User: The target is oxalurate catabolism protein HpxZ from Gammaproteobacteria, and the binder is a nanobody, each chain numbered sequentially.
Target sequence: MQVNQADAWASLNQAFERYEAALVSNDLAVLDELFWQSPHTVRYGPTEHLYGTQQIQVFRQQRPSTGLQRRICERSLTSFGTDAAVAHMVFHRDGVQRAGRQTQTWMRLDGQWRIVSAHVSWGDL
Starting nanobody: QVQLQESGGGLVQAGGSLRLSCAASGHTYSLFVMGWFRQAPGKEREFVGAIKLYGGKTSYADSVKDRFTISRDNAKNTVYLEMNNLKPEDTAVYYCAASGNTNLLGELEEEYQYWGQGTQVTVSS

Here is the predicted structure of the unmutated complex.
């Protein structure tokens, strides 16, 4: 298993940046596309536990469309072989003192990177 | 998709100073670390120093610690290497490099996805 193979890492980075752009603009169609459309997809947030595509879609439709901007200050994209990856980040939002942390598990499914699991938390300090 | 352009190399007497610049263009929002490596004739390329683009934490090779300083100009997407008290053994081609990951602070060549063409620094005895 090759860690951070150049082509895999580059395509993962493109998918990651596409997700970030969609998040900031609240582009629900792109956000849904990049999440694995499956009953097995999981997203934990600071106050919610979301199981499967439908709960994740409902959550995105119901949350405010503003205040989604964030500044990523630390990032680690790691690919394992050609079809699996994990992204870690630390981010800040205007008006929020606590840093956000997110882990995303990515899989290349049918030739396309999808988030199969995500966890977002607030950190003290 | 990211281009790096070094400048500022040249000939300098031992004990002198020189400042290198590295300008980044393209998808610079995906960059989190920029660093400097150097390669003397007949030797392997070696780490010189690096800086986190957000927060400004730096790391330096022991051989240049206290003589070299890395800084960043956020508005220009440019990183600088200020070299003081130069020695003949500092003679090398200096390469700018950039990384989309923060976790190693750039000491390993394999952590960098983007590289400049290099600029020659020659220190005469």
């Amino acid at each position: 298993m090759q860690v951070n193979q150049a082509d895999a890492w580059a395509s993962l980075n493109q998918a990651f940046e596409r997700y970030e752009a969609a998040l900031v603009s609240n582009d629900l169609a792109v956000l849904d596309e990049l999440f694995w459309q499956s009953p097995h997809t999981v997203r934990y947030g600071p106050t919610e536990h979301l199981y499967g595509t439908q709960q994740i879609q409902v959550f995105r439709q119901q949350r405010p469309s503003t205040g989604l901007q964030r500044r990523i200050c630390e990032r680690s994209l790691t690919s394992f072989g050609t079809d699996a990856a994990v992204a870690h980040m630390v981010f800040h939002r205007d008006g929020v003192q606590r840093a956000g942390r997110q882990t995303q598990t990515w899989m290349r499914l049918d030739g396309q990177w999808r988030i199969v699991s995500a966890h977002v938390s607030w950190g003290d300090l | 998709q990211v281009q790096l352009q070094e400048s500022g190399g040249g000939l300098v007497q031992a004990g002198g100073s020189l400042r290198l610049s590295c300008a980044a263009s393209g998808h610079t929002y995906s960059l989190f670390v920029m660093g400097w490596f150097r390669q003397a004739p007949g030797k392997e390329r070696e780490f010189v120093g690096a800086i986190k683009l957000y927060g400004g934490k730096t790391s330096y090779a022991d051989s240049v610690k206290d003589r070299f300083t890395i800084s960043r100009d956020n508005a220009k997407n440019t990183v600088y290497l200020e070299m003081n008290n130069l020695k003949p053994e500092d003679t090398a081609v200096y390469y700018c490099a950039a990384s989309g990951n923060t976790n190693l602070l750039g000491e390993l060549e394999e952590e960098y996805q983007y590289w400049g063409q290099g600029t020659q620094v020659t220190v005469s005895s």
The structures here, and anything said about binding, are computational predictions, not measurements. Can I order threonine 102 to serine, in CDR3, without worrying about losing binding?

Model: Yes, predicted binding should improve. In the starting design, the binder's Thr102 lies against the target's Glu74, pairs backbone to backbone with the target's Arg75, and adds a side-chain hydrogen bond to Arg75's backbone. Ser102 keeps all three. The binder's Ser30 also gains a backbone hydrogen bond to Arg75, and its Phe32 now reaches the target's Cys73. Serine keeps the hydroxyl in a smaller side chain, which may sit more easily here. This variant becomes the incumbent.

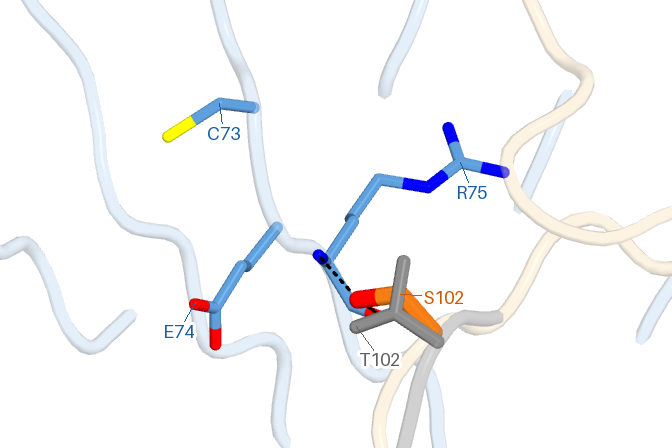
Threonine 102 to serine, with the old side chain gray, the new one orange, and the target's Cys73, Glu74 and Arg75 blue. Only one of the repeated predictions is pictured each time, with dashes for its possible hydrogen bonds; the discussion ignores those that don't recur across predictions.

User: Next, on that incumbent, two mutations together: serine 30 to threonine in CDR1 and asparagine 101 to tryptophan in CDR3. Would you expect the pair to loosen this binder's hold on the target?

Model: Yes, the predicted hold loosens badly. Before the change, Ser30 hydrogen-bonds to the target's Glu17 and, through its backbone, to Arg75. Asn101 rests on the target's Ser76 and Leu77, and its side chain hydrogen-bonds to Leu77's backbone. With both changed, the model can't place either residue reliably. Tryptophan is far larger than asparagine and can't replace its amide, a likely problem, but the pair can't be separated. The incumbent stays.

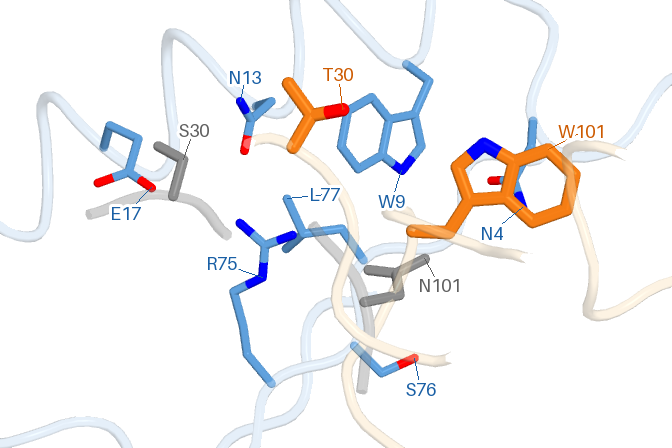
Serine 30 to threonine and asparagine 101 to tryptophan, near the target's Glu17, Arg75, Ser76 and Leu77.

User: What does glycine 100 to asparagine, in CDR3, do to the binder's affinity for the target?

Model: It lowers it sharply, by prediction. Gly100 gives the target's Arg75 a backbone hydrogen bond, and with asparagine there the modelled placement is no longer trustworthy. Glycine has no side chain, so the likely trouble is the added bulk. The incumbent is unchanged.

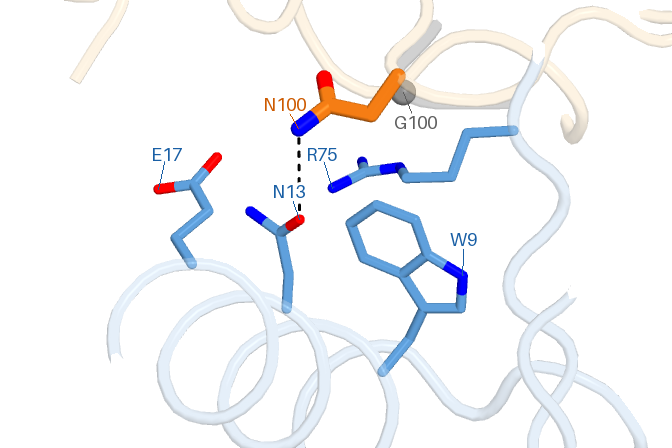
Glycine 100 to asparagine, with the target's Trp9, Asn13, Glu17 and Arg75.

User: Can I order phenylalanine 32 to leucine, in CDR1, together with tyrosine 114 to tryptophan, in CDR3, without worrying about losing binding?

Model: No, predicted binding likely drops. Phe32 spans the target's Ile72, Cys73, Glu74 and Arg75, while Leu32 touches only Arg75. Tyr114 sits at the fringe, just brushing the target's Trp9 and Asn13; Trp114 makes fuller contact with Trp9. Ser30's backbone bond to Arg75 disappears too. Leucine is smaller and not aromatic, so it probably covers less of the strand than the new tryptophan can repay. The incumbent stays.

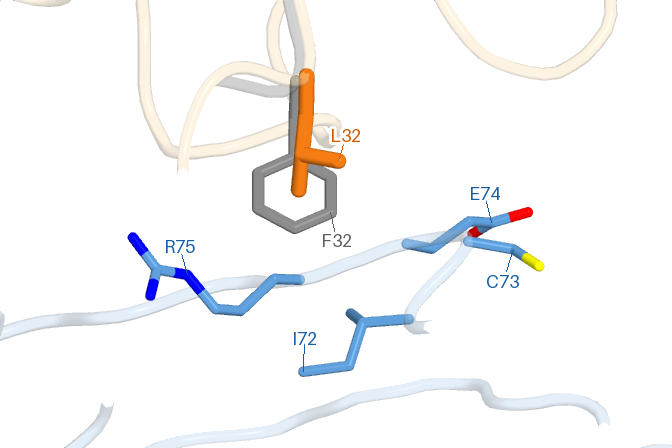
Phenylalanine 32 to leucine, against the target's Ile72, Cys73, Glu74 and Arg75.

User: Would you expect asparagine 101 to methionine plus tyrosine 114 to asparagine, both in CDR3, to loosen this binder's hold on the target?

Model: Yes, it loosens heavily in the prediction. Asn101's contacts with the target's Ser76 and Leu77, including the side-chain hydrogen bond to Leu77's backbone, can't be recovered with confidence, nor can residue 114's light touch on Trp9 and Asn13. Methionine can't make asparagine's amide hydrogen bond, which may be the larger loss, though the two mutations were only modelled together. The incumbent holds.

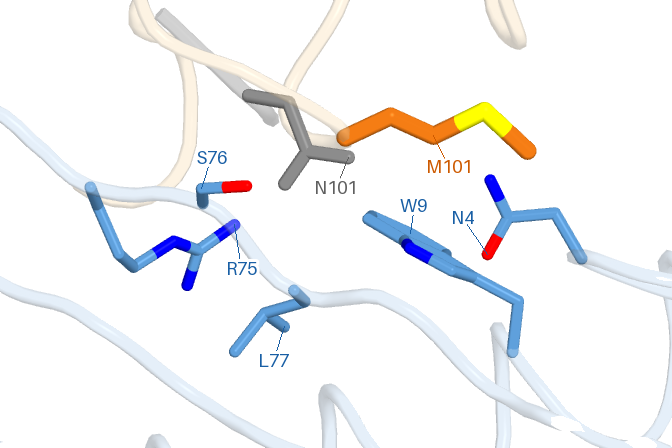
Asparagine 101 to methionine, beside the target's Arg75, Ser76 and Leu77.

User: What does phenylalanine 32 to glycine combined with glycine 100 to phenylalanine do to the binder's affinity for the target?

Model: The model lowers it by a wide margin. The pair strips the aromatic ring from CDR1 and puts one in CDR3, where Gly100 had offered the target's Arg75 a backbone hydrogen bond. Neither new residue gets a dependable position. A ring at 100 probably doesn't stand in for one at 32, but the blame can't be divided. The incumbent remains.

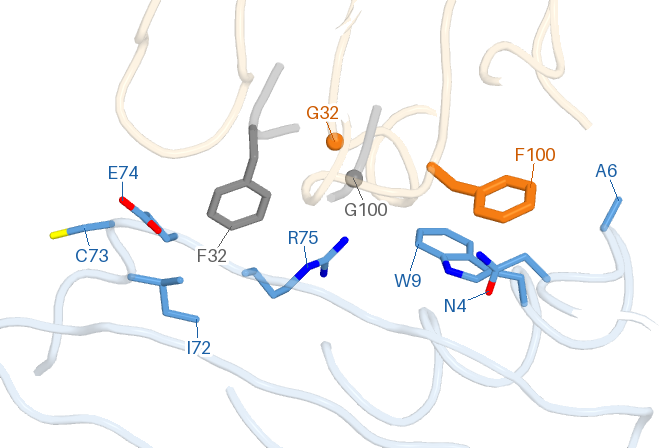
Phenylalanine 32 to glycine and glycine 100 to phenylalanine, with the target's Ile72, Cys73, Glu74 and Arg75.

User: Can I order phenylalanine 32 to arginine, on its own, without worrying about losing binding?

Model: No, binding likely drops, and the predicted loss is large. Arg32 keeps only Ile72 of the four target residues Phe32 covers, and it brings a positive charge close to the target's own Arg75. Ser30's backbone bond to Arg75 goes as well. The binder's Lys52 does gain a salt bridge to the target's Glu74, but that doesn't rescue the variant. Repulsion between the two arginines is a plausible cause. The incumbent stays.

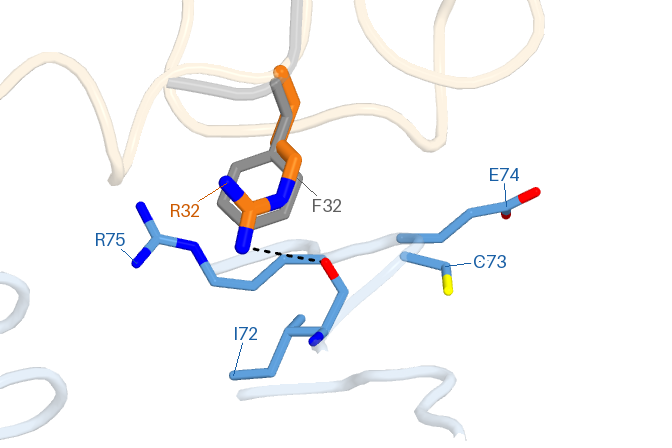
Phenylalanine 32 to arginine, with the target's Ile72, Cys73, Glu74 and Arg75.

User: Then take the opposite charge. Would you expect phenylalanine 32 to aspartate to loosen this binder's hold on the target?

Model: Yes, the predicted hold loosens greatly. An acid near the target's Arg75 might sound attractive, yet the model finds no reliable placement for Asp32. Aspartate is small and charged, so it probably can't replace the broad nonpolar surface that Phe32 lays over Ile72 and Cys73. The incumbent is kept.

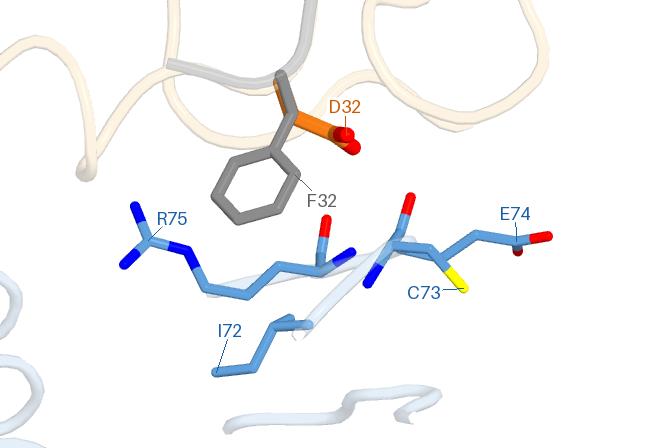
Phenylalanine 32 to aspartate, laid onto the earlier design's pose, with the target's Ile72, Cys73, Glu74 and Arg75.

User: What do serine 102 to tyrosine and asparagine 103 to leucine, side by side in CDR3, do to the binder's affinity for the target?

Model: Together they lower it, in the model. Tyr102 still lies on the target's Glu74 and keeps the backbone pairing with Arg75, but the side-chain hydrogen bond to Arg75's backbone is gone. Asn103 had rested on the target's Ser76; Leu103 finds no lasting partner. Nearby, Ser30 loses its backbone bond to Arg75 and Asn101 its packing on Leu77. Tyrosine's bulk may disturb this stretch, though leucine could contribute. The incumbent stays.

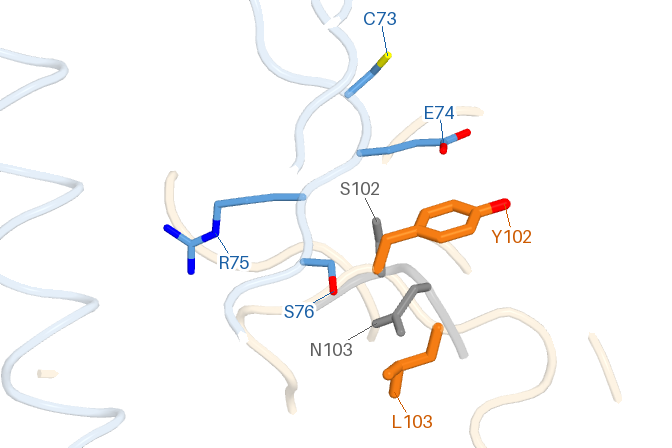
Serine 102 to tyrosine and asparagine 103 to leucine, facing the target's Cys73, Glu74, Arg75 and Ser76.

User: Can I order serine 30 to methionine with phenylalanine 32 to glycine, both in CDR1, without worrying about losing binding?

Model: No, a large drop is predicted. Ser30's hydrogen bond to the target's Glu17 needs a polar side chain, which methionine lacks, and glycine removes the ring that covers Ile72 through Arg75. Neither replacement settles into a believable position. Both losses look costly, but this variant can't rank them. The incumbent is unchanged.

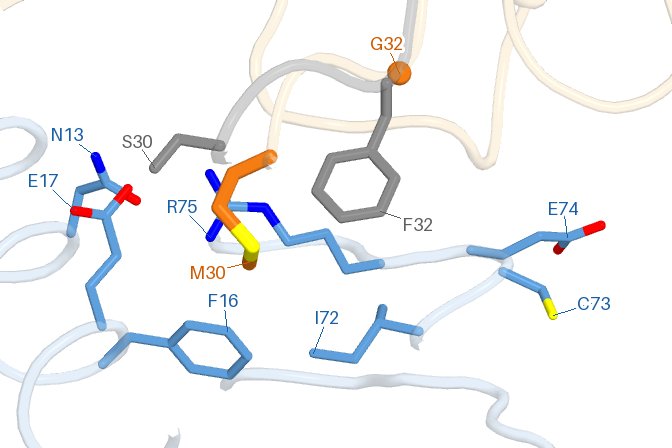
Serine 30 to methionine and phenylalanine 32 to glycine, with the target's Glu17, Ile72, Cys73, Glu74 and Arg75.

User: Would you expect serine 102 to glycine to loosen this binder's hold on the target?

Model: Yes, it loosens, according to the prediction. Gly102 keeps the backbone pairing with the target's Arg75 but loses the side-chain hydrogen bond to Arg75's backbone and the contact with Glu74. A new salt bridge from the binder's Lys52 to Glu74 doesn't make up for it. As a single mutation, this suggests that serine's hydroxyl matters. The incumbent stays.

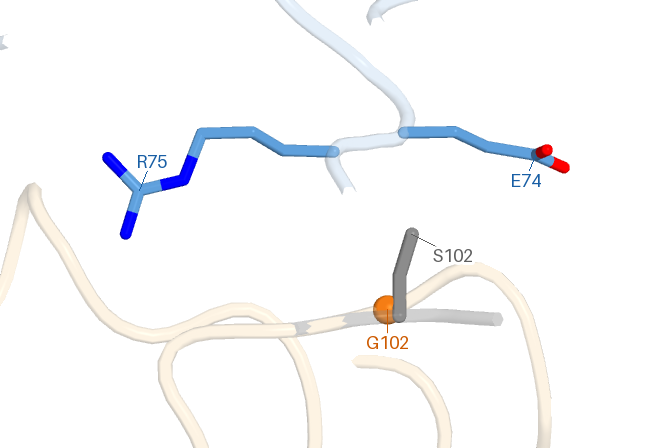
Serine 102 to glycine, beside the target's Glu74 and Arg75.

User: What does tyrosine 54 to leucine, in CDR2, paired with asparagine 103 to glutamine, in CDR3, do to the binder's affinity for the target?

Model: It lowers it, by prediction. Leu54 still rests on the target's Cys73, as Tyr54 did, and Gln103 trades its packing on Ser76 for a hydrogen bond to the same residue. The visible loss is elsewhere: Ser30's backbone bond to Arg75. That may be part of the cause, but the contacts don't settle it or separate the two mutations. The incumbent holds.

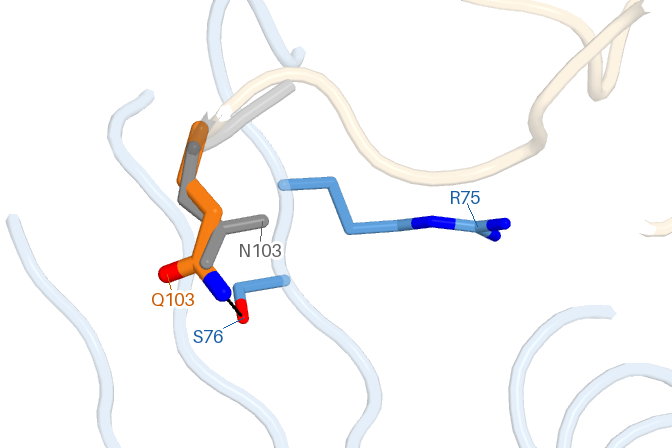
Asparagine 103 to glutamine, with the target's Arg75 and Ser76.

User: Can I order glutamine 113 to tryptophan, late in CDR3, without worrying about losing binding?

Model: No, binding likely drops, and far, in the prediction. Gln113 lies against the target's Trp9. Stacking one tryptophan on another sounds appealing, but the model can't position Trp113 with confidence. The much larger side chain may simply not fit. The incumbent stays.

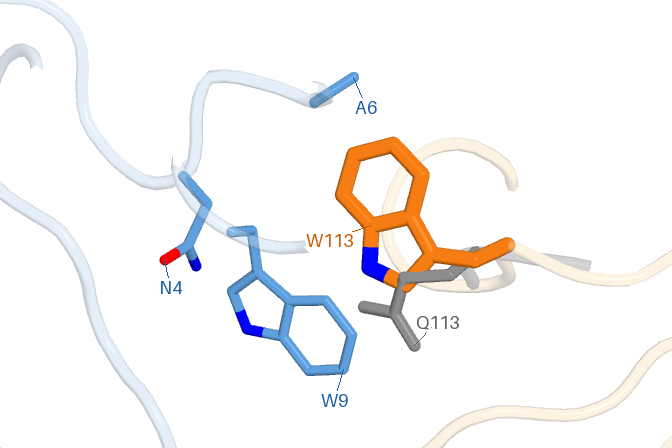
Glutamine 113 to tryptophan, near the target's Asn4, Ala6 and Trp9.

User: Would you expect a smaller greasy residue there, glutamine 113 to isoleucine, to loosen this binder's hold on the target?

Model: Yes, the modelled hold loosens greatly. Ile113 still touches the target's Trp9, so the listed contact survives and doesn't explain the fall. Isoleucine lacks glutamine's polar amide, which may matter in a way the contacts don't show. The incumbent remains.

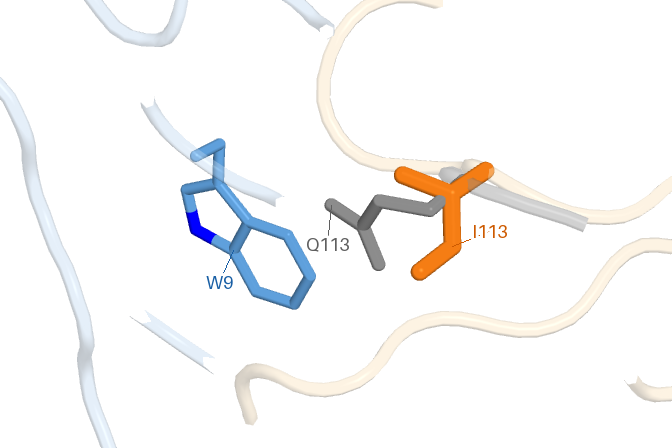
Glutamine 113 to isoleucine, against the target's Trp9.

User: What does serine 102 to arginine do to the binder's affinity for the target?

Model: It cuts it severely, in the prediction. Ser102's bonds to the target's Arg75 can't be confirmed once arginine is there. The newcomer is long and positively charged, next to a target residue of the same charge, so both size and repulsion may count against it. The incumbent stays.

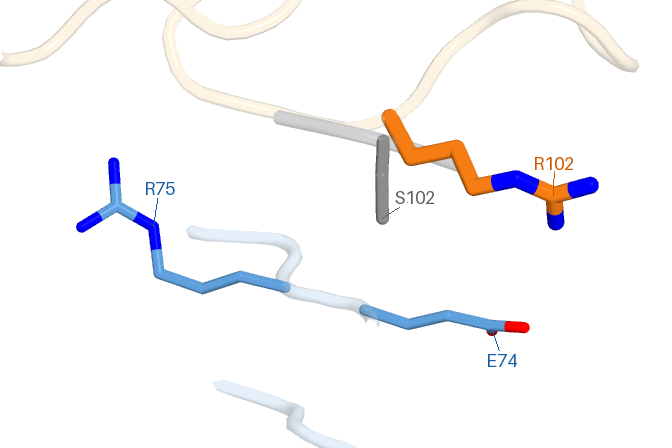
Serine 102 to arginine, beside the target's Glu74 and Arg75.

User: Can I order leucine 31 to isoleucine, in CDR1, and leucine 104 to glycine, in CDR3, without worrying about losing binding?

Model: Yes, predicted binding should improve. Neither residue has a lasting contact with the target, before or after. What changes is the binder's His27, which gains a hydrogen bond to the target's Glu17. That may help, but the contacts don't show how the mutations bring it about, or which one matters. Both are carried forward, alongside Ser102, in the new incumbent.

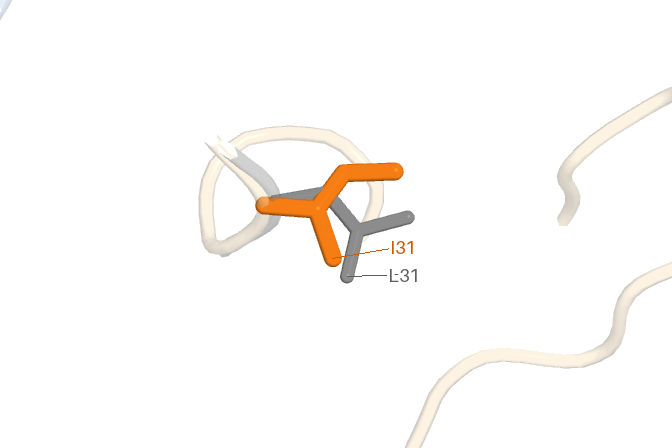
Leucine 31 to isoleucine, with no target residue close enough to be drawn.

User: On this incumbent, would you expect serine 30 to asparagine plus serine 102 to arginine to loosen the binder's hold on the target?

Model: Yes, the predicted hold loosens severely. Ser30's bonds to the target's Glu17 and Arg75, and Ser102's to Arg75, all lose their reliable modelled positions. Arginine 102 did comparable harm alone, so it may account for much of this; asparagine 30 can't be judged separately. The incumbent stays.

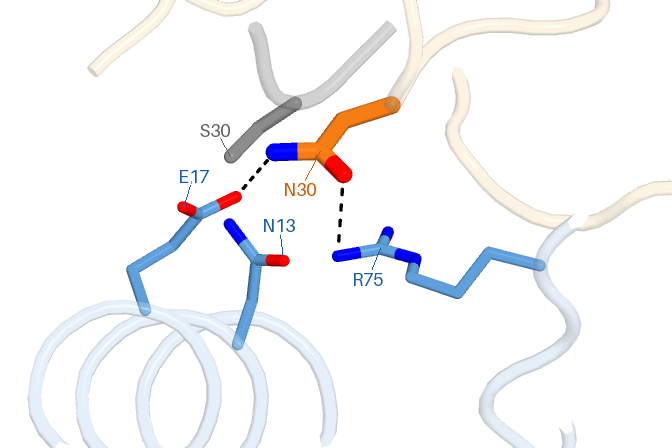
Serine 30 to asparagine, with the target's Asn13, Glu17 and Arg75.

User: Which design stands at the end?

Model: The one carrying threonine 102 to serine, leucine 31 to isoleucine and leucine 104 to glycine. Its predicted binding is far better than the starting nanobody's, and its modelled interface is confident.
Final nanobody: QVQLQESGGGLVQAGGSLRLSCAASGHTYSIFVMGWFRQAPGKEREFVGAIKLYGGKTSYADSVKDRFTISRDNAKNTVYLEMNNLKPEDTAVYYCAASGNSNGLGELEEEYQYWGQGTQVTVSS

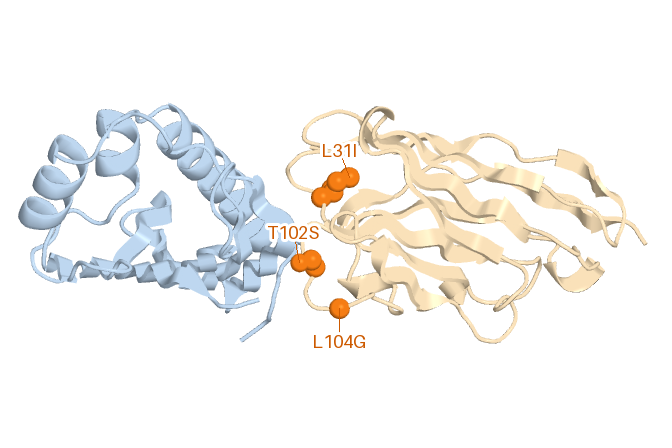
The whole final complex, target pale blue and binder pale orange, with the side chains that differ from the start as orange spheres.

User: So what does this target want from a binder?

Model: The predictions favor a close match to the target's strand from Ile72 to Leu77, with support at Glu17 and Trp9. At binder position 32, they favor a broad aromatic: arginine and aspartate each fail alone, and leucine and glycine fare poorly in pairs. Position 102 favors a small hydroxyl side chain, with serine ahead of threonine, glycine worse and arginine far worse. Position 100 favors glycine, whose backbone reaches Arg75.

Position 113 favors glutamine against Trp9, since neither tryptophan nor isoleucine replaces it. Asparagine at 101 and 103 and serine at 30 also look worth keeping, but their replacements were modelled only in pairs, so that advice is softer. Above all, the predictions warn against adding positive charge beside Arg75, or bulk at 100 and 102. And since the gain from changing 31 and 104 came without direct contact, residues off the interface deserve attention too.